The target is an ANTAR domain-containing protein from Lentzea, possibly a single domain of it.

Target sequence: MATELDEPSSRQQRAIALEKLDNAVCTALAGIDEDEARRGLQEALAGCSAVHASVSPQVMGCVEAAGEHLRYGERMEARMLLTLAHRLLSRVSRPMAVPAPSTPGDVVLGR

Starting minibinder sequence: SKNKKFLKKIKKLSGDNAPELQKLIERFEKVAEELKAAAKSDSEDGRKVRKELIKEGRKIRRELFQLLFELMEKYPDEDDLLISLILMFAKLP

Co-folded model of the target and the binder:
């Protein structure tokens, strides 16, 4: 009963959560309100956790650090980190028909 | 020490850009060191020095981010190391 992580619906839920995280990243890049951006990022990360979507440590680090820079009004640094997060999320959610690395938990070259 | 490990990784990253990146990292570390020393002073001069050091550190971090982001575009095969460096400096106070 506890193995829903391997079911097709669970894989779809995890994929949707990762897409929502990427959408929150893009929305934060487009927005001018730092508090709304931080809230959206935090909500999207919580959504990933709720369905056990594996967010790579690099994506997690970028999003968390961007939130801290937004908290202090450091928009340029936040934009760079969010751009990087989006790039990393795009590699996971839209592979070029190459199956490896297909696992969201795989960071680039095992870092 | 942590700094020697990062210098070794920078050198491995790419030879042509290693001197500029190393110089920026050393400048940032010097500012961080001076900021720790200035934090021990409660005088008005000490608070002024801290404010100037924070301003300098933000400028250096911005230059570091711009260089590292450019290196990522130029060397896509090195993004693992470059991302690690970006995150290390992104978390510094």
């Amino acid at each position: 009963m506890a193995t829903e992580l391997d079911e097709p619906s669970s894989r779809q839920q995890r994929a949707i959560a990762l897409e929502k995280l990427d959408n929150a990243v893009c929305t934060a890049l487009a927005g001018i309100d730092e508090d709304e951006a931080r809230r959206g990022l935090q909500e999207a990360l919580a959504g990933c956790s709720a369905v056990h979507a594996s967010v790579s440590p690099q994506v997690m680090g970028c999003v968390e650090a961007a939130g801290e820079h937004l908290r202090y009004g450091e928009r340029m640094e936040a934009r760079m980190l969010l751009t990087l997060a989006h790039r990393l999320l795009s590699r996971v959610s839209r592979p070029m028909a190459v199956p490896a690395p297909s696992t969201p938990g795989d960071v680039v070259l095992g870092r | 020490s942590k700094n020697k490990k990062f210098l070794k990784k920078i050198k491995k990253l790419s030879g042509d850009n290693a001197p500029e990146l190393q110089k920026l990292i050393e400048r940032f570390e010097k500012v961080a060191e001076e900021l720790k020393a200035a934090a021990k002073s409660d005088s008005e001069d000490g608070r002024k020095v801290r404010k100037e050091l924070i301003k300098e550190g933000r400028k250096i971090r911005r230059e570091l981010f711009q260089l590292l982001f450019e290196l990522m575009e130029k060397y896509p095969d090195e993004d693992d190391l470059l991302i690690s460096l970006i995150l290390m400096f992104a978390k510094l106070p």

All structures and outcomes here are computed predictions, not laboratory measurements.

Round 1 changes L to F at position 87, in the binder's fourth helix, where the leucine rests against the target's G61 and C62. Predicted affinity falls steeply relative to the starting design, and the variant has no reliable placement on the target. Glycine has no side chain, so the helices may approach too closely here to admit a ring.

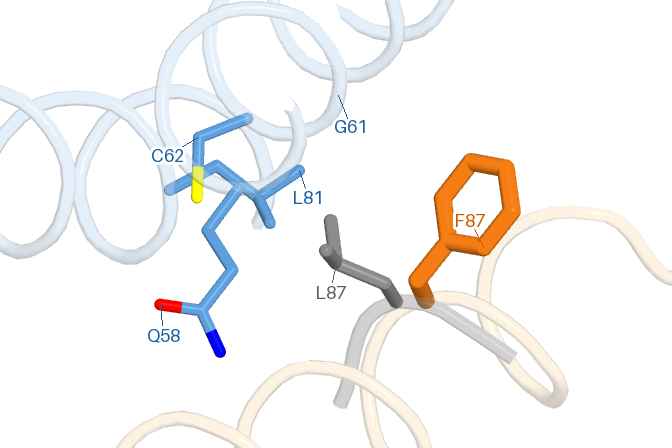
L to F at position 87, laid onto the earlier pose near target Q58, G61 and C62, with the old side chain gray, the new one orange and target residues blue. These views use one predicted model apiece and draw its polar contacts as dashes; the discussion ignores those that don't recur across predictions.

Round 2 changes L to P at position 92, a binder loop residue with no consistent target contact. Against the starting design, proline is predicted to win on binding, and this variant becomes the current lead. P92 nestles against the target's E68, H69 and Y72. Binder K91 and R62 gain packing against target A65 and E77, respectively, while binder R61 loses its salt bridge to target E74. The rigid proline ring may hold the loop against the target.

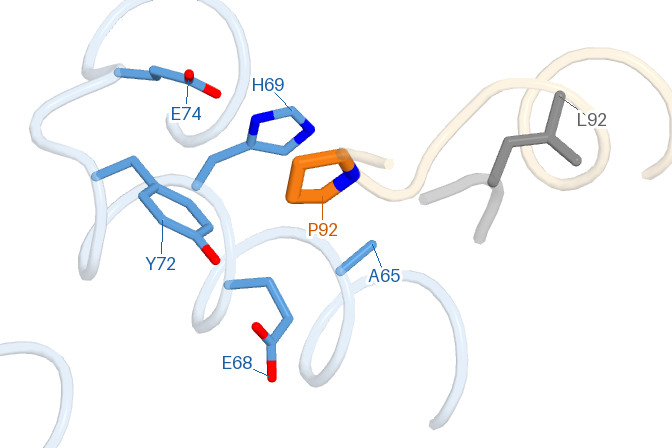
L to P at position 92, with target E68, H69 and Y72.

Round 3 changes M to W at position 72 and E to S at position 73, in the binder's third helix. The methionine grazes target L84 and R87, and the glutamate forms a salt bridge with R87. The variant is predicted to bind far worse than the current lead. Tryptophan lies against target L84, R87 and L88, but serine makes no lasting contact and the binder shifts. The added bulk, the lost charge pair or both could be responsible.

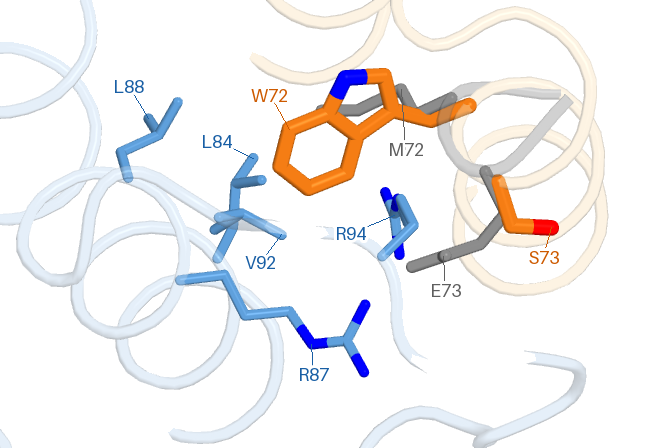
M to W at position 72 and E to S at position 73, with target L84, R87 and L88.

Round 4 changes F to S at position 65, where the binder's ring sits against target M80 and L81. The change is modelled as strongly unfavorable for binding, and no dependable bound arrangement emerges. A small polar serine probably cannot cover this hydrophobic patch.

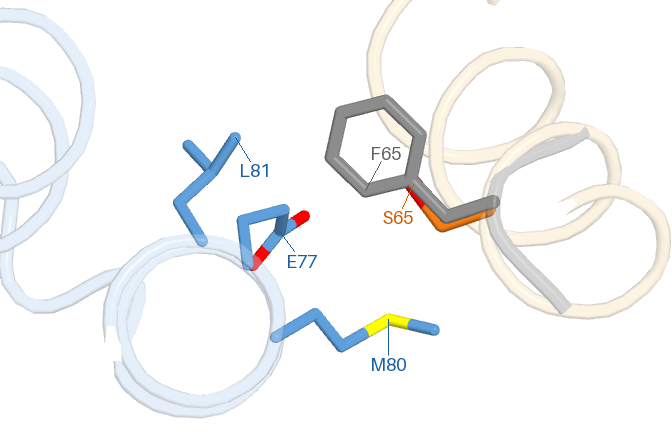
F to S at position 65, laid onto the earlier pose near target E77, M80 and L81.

Round 5 changes L to R at position 87 and K to E at position 91. The leucine touches target Q58, G61 and C62, and the lysine touches target A65. The prediction is impaired binding relative to the current lead. Neither new residue keeps a stable contact, and the binder sits differently. Charge may be poorly tolerated where leucine fits, though the two effects cannot be separated.

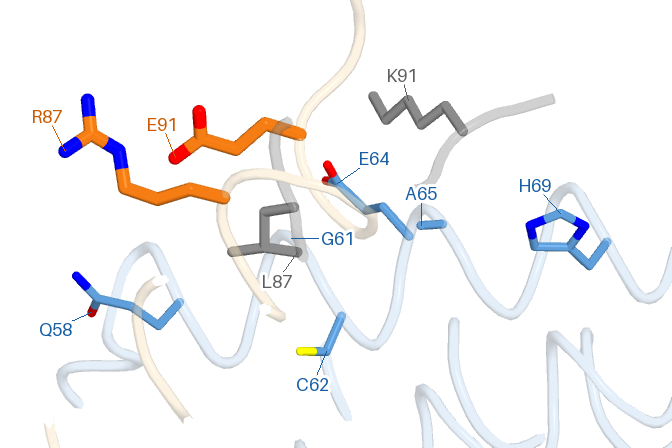
L to R at position 87 and K to E at position 91, with target Q58, G61, C62 and A65.

Round 6 changes R to D at position 61, where the binder's arginine leans on target H69. Predicted affinity drops far below that of the current lead. Aspartate does not engage the target, and binder R58 and R62 lose their packing against target E74 and E77, respectively. It is probably too short to reach the histidine, and those glutamates may repel it.

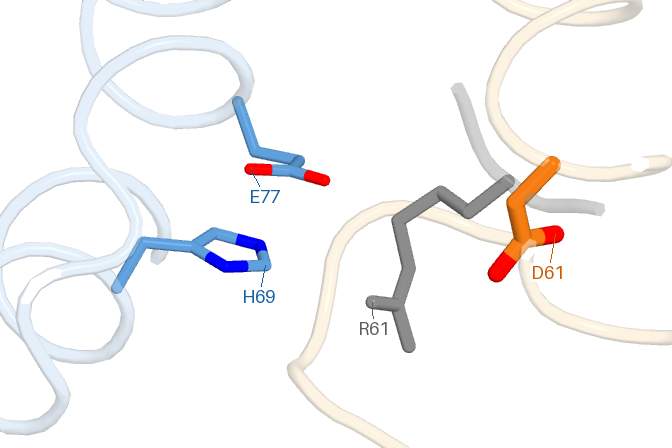
R to D at position 61, with target H69 and E77.

Round 7 changes E to L at position 73 and P to A at position 92. The glutamate pairs with target R87, and the proline touches target E68, H69 and Y72. Against the current lead, the variant is expected to lose on binding. Both positions disengage and binder K91 leaves target A65, although binder D80 gains a backbone hydrogen bond to target Q58. Losing the proline plausibly contributes, given round 2.

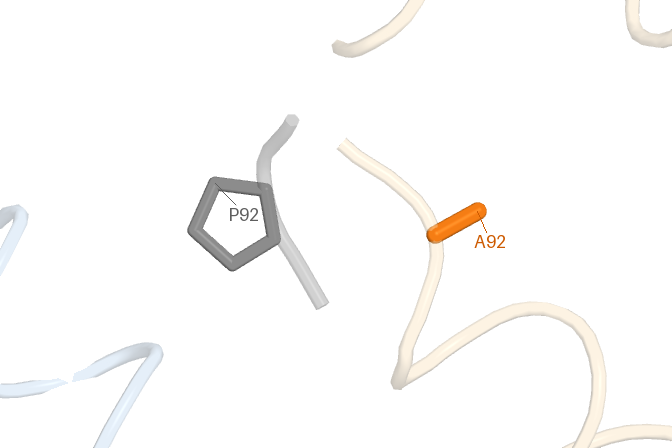
P to A at position 92, with no target residue close enough to be drawn.

Round 8 changes L to I at position 87, which contacts target Q58, G61 and C62. Versus the current lead, the variant binds worse in the prediction. Isoleucine keeps Q58 and C62 but misses G61, and the binder moves. The two side chains are alike in size and chemistry, so the position of the branch probably matters.

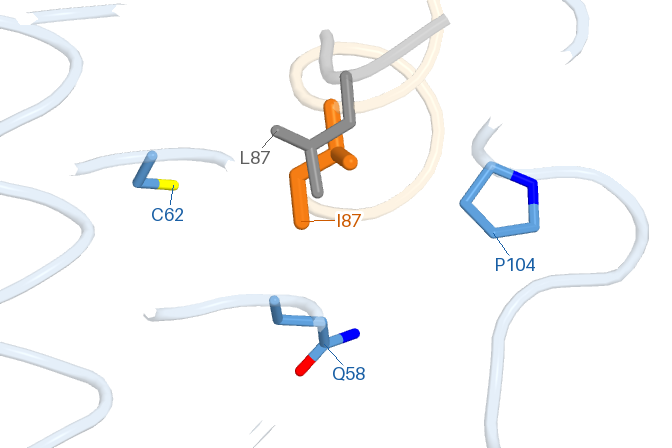
L to I at position 87, with target Q58 and C62.

Round 9 changes I to V at position 86, which rests on target L84. The change is computed to be roughly neutral for binding and is not kept. Valine still reaches L84, suggesting that isoleucine's extra carbon adds little.

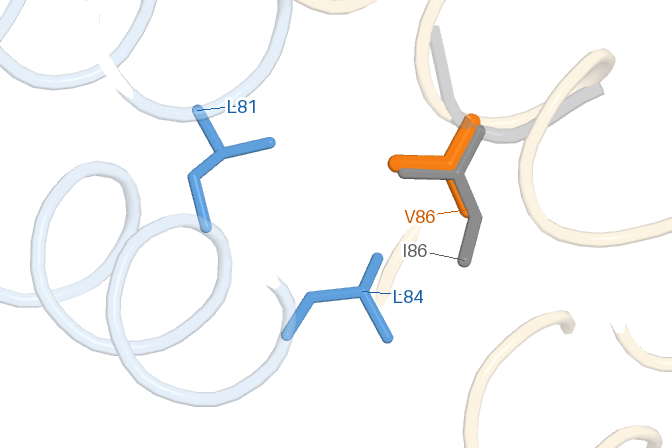
I to V at position 86, with target L81 and L84.

Round 10 changes R to S at position 58. The binder's arginine lies against target E74 and forms salt bridges with it and with target E77. The prediction is an improvement in binding, and the variant becomes the current lead. Serine makes a hydrogen bond to E77. The contacts alone do not explain the gain, although exposed salt bridges can be worth little once a long side chain gives up water and mobility.

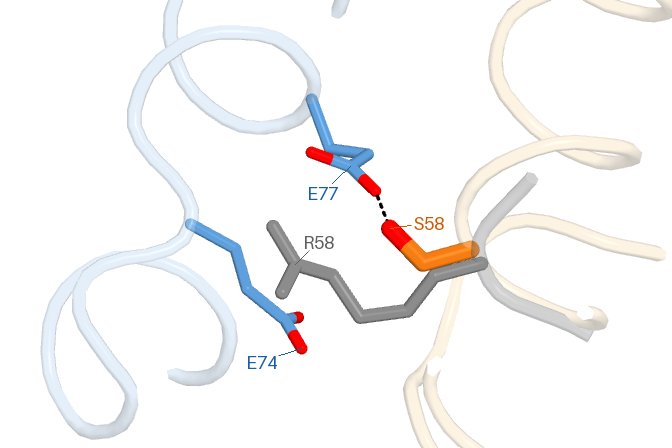
R to S at position 58, with target E74 and E77.

Round 11 changes I to M at position 86 and K to S at position 91, which touch target L84 and A65, respectively. Modelled affinity falls relative to the current lead. Methionine keeps the L84 contact, while serine only brushes target A65 and H69. Looser loop packing or methionine's flexibility could account for the decline.

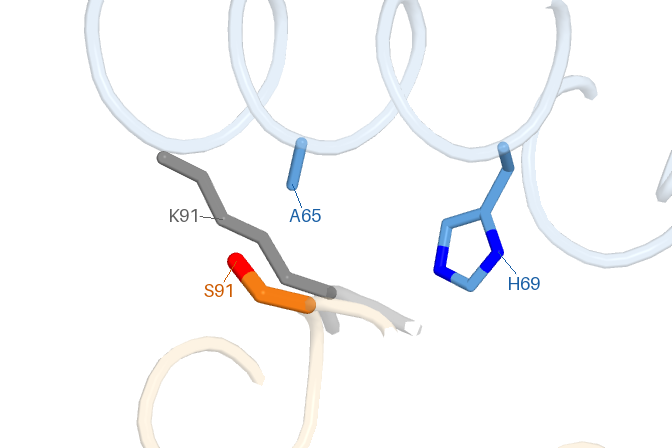
K to S at position 91, with target A65 and H69.

Round 12 changes L to Y at position 87, which sits against target Q58, G61 and C62. Tyrosine is predicted to lose heavily to the current lead on binding. As with phenylalanine, the binder cannot be placed with confidence, again suggesting too little room for a ring.

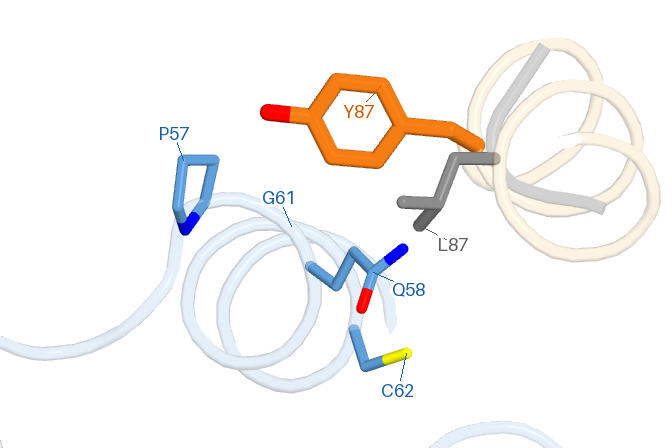
L to Y at position 87, laid onto the earlier pose near target Q58, G61 and C62.

Round 13 changes I to G at position 54 and I to R at position 83. Binder I54 only skims target E74, whereas binder I83 fits against target Q58, L84 and L88. The variant is expected to bind worse than the current lead. Glycine still skims E74. Arginine keeps the packing and adds a hydrogen bond to Q58, but lies near target R91, and binder M72 loses contact with target L84. Repulsion between the arginines may hurt, as may glycine's tendency to destabilize a helix.

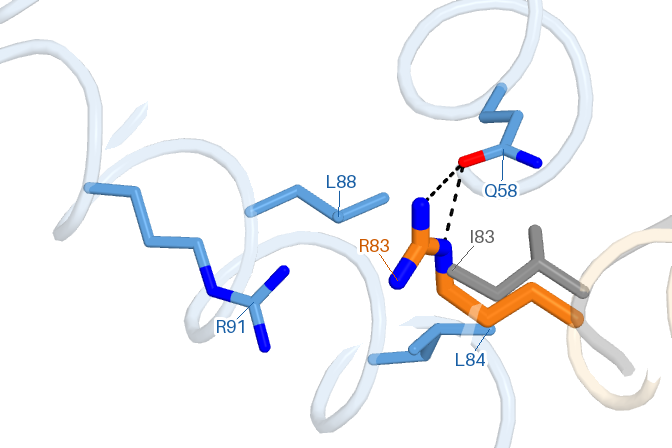
I to R at position 83, with target Q58, L84, L88 and R91.

Round 14 changes F to Y at position 65 and I to M at position 83. The phenylalanine covers target M80 and L81, and the isoleucine meets target Q58, L84 and L88. Together the changes are predicted to be unfavorable for binding. Tyrosine keeps that packing, touches target E77 and hydrogen bonds to target H69, while methionine touches only target Q58 and C62. The binder shifts, and among other rearrangements its R61 gains a salt bridge to target E74 as its R62 loses one to E77. Reduced packing on target L84 and L88 may outweigh the gains.

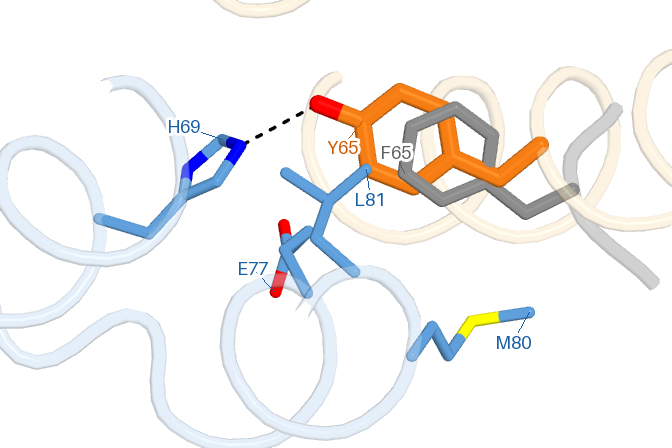
F to Y at position 65, with target H69, E77, M80 and L81.

Round 15 changes E to D at position 70 and M to I at position 72. The glutamate has no regular target partner, and the methionine rests on target L84. The computed result is improved binding, and both changes join the current lead. Aspartate also lacks a partner, and isoleucine only grazes target L84 and R87, but the binder repositions. Its D80 gains a backbone hydrogen bond to target Q58 and a salt bridge to target R91, its S84 hydrogen bonds to Q58, and its E73 loses the bridge to target R87. The benefit probably comes from this resettling and cannot be assigned to either change alone.

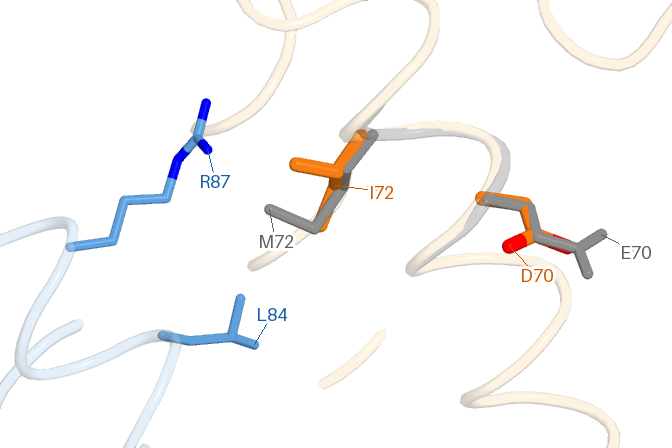
E to D at position 70 and M to I at position 72, with target L84 and R87.

Round 16 changes F to M at position 65 and F to L at position 69. Binder F65 contacts target E77, M80 and L81, and binder F69 contacts target M80 and L84. Predicted affinity falls sharply relative to the current lead. Both replacements keep the same partners, while the binder shifts and its Q66 reaches target M80. Smaller, more flexible side chains may cover the patch less well than rings, though neither change is tested alone.

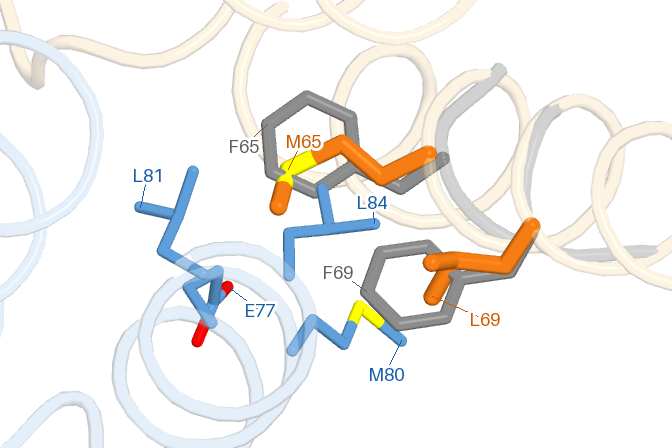
F to M at position 65 and F to L at position 69, with target E77, M80, L81 and L84.

The best design overall carries R to S at position 58, E to D at position 70, M to I at position 72 and L to P at position 92. It is predicted to bind far better than the starting design, with a confidently modelled interface.

Final sequence: SKNKKFLKKIKKLSGDNAPELQKLIERFEKVAEELKAAAKSDSEDGRKVRKELIKEGSKIRRELFQLLFDLIEKYPDEDDLLISLILMFAKPP

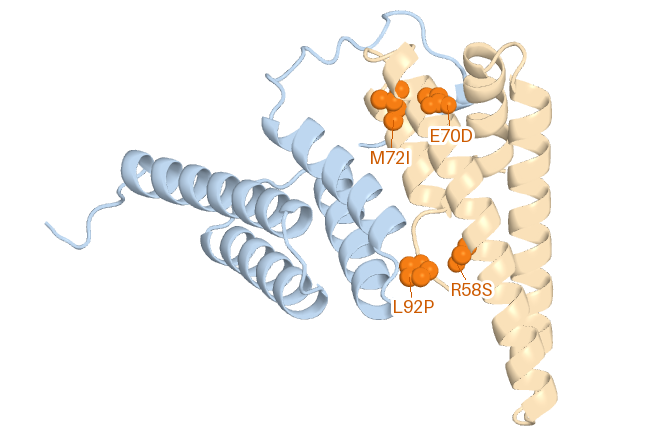
The whole final complex, with the target pale blue, the binder pale orange and side chains that differ from the start as orange spheres.

For this target, the predictions favor a hydrophobic center, with binder F65 and F69 covering target M80, L81 and L84, and binder I83 against target Q58, L84 and L88. Of these binder positions, only 65 is tested alone. Binder position 86 accepts isoleucine or valine, but position 87, facing target G61 and C62, prefers leucine to every alternative tried.

Around that center, they favor binder P92 against target E68, H69 and Y72, binder R61 on target H69, and binder S58 beside target E77. The final model also pairs binder R62 with target E77, and sets binder D79 and D80 at the patch formed by target R87, R91 and R94. They argue against aromatic rings or isoleucine at binder position 87, serine at 65 and aspartate at 61. Less certainly, since the evidence comes from paired changes, they also disfavor arginine at 83 or 87 and giving up the rings at 65 and 69.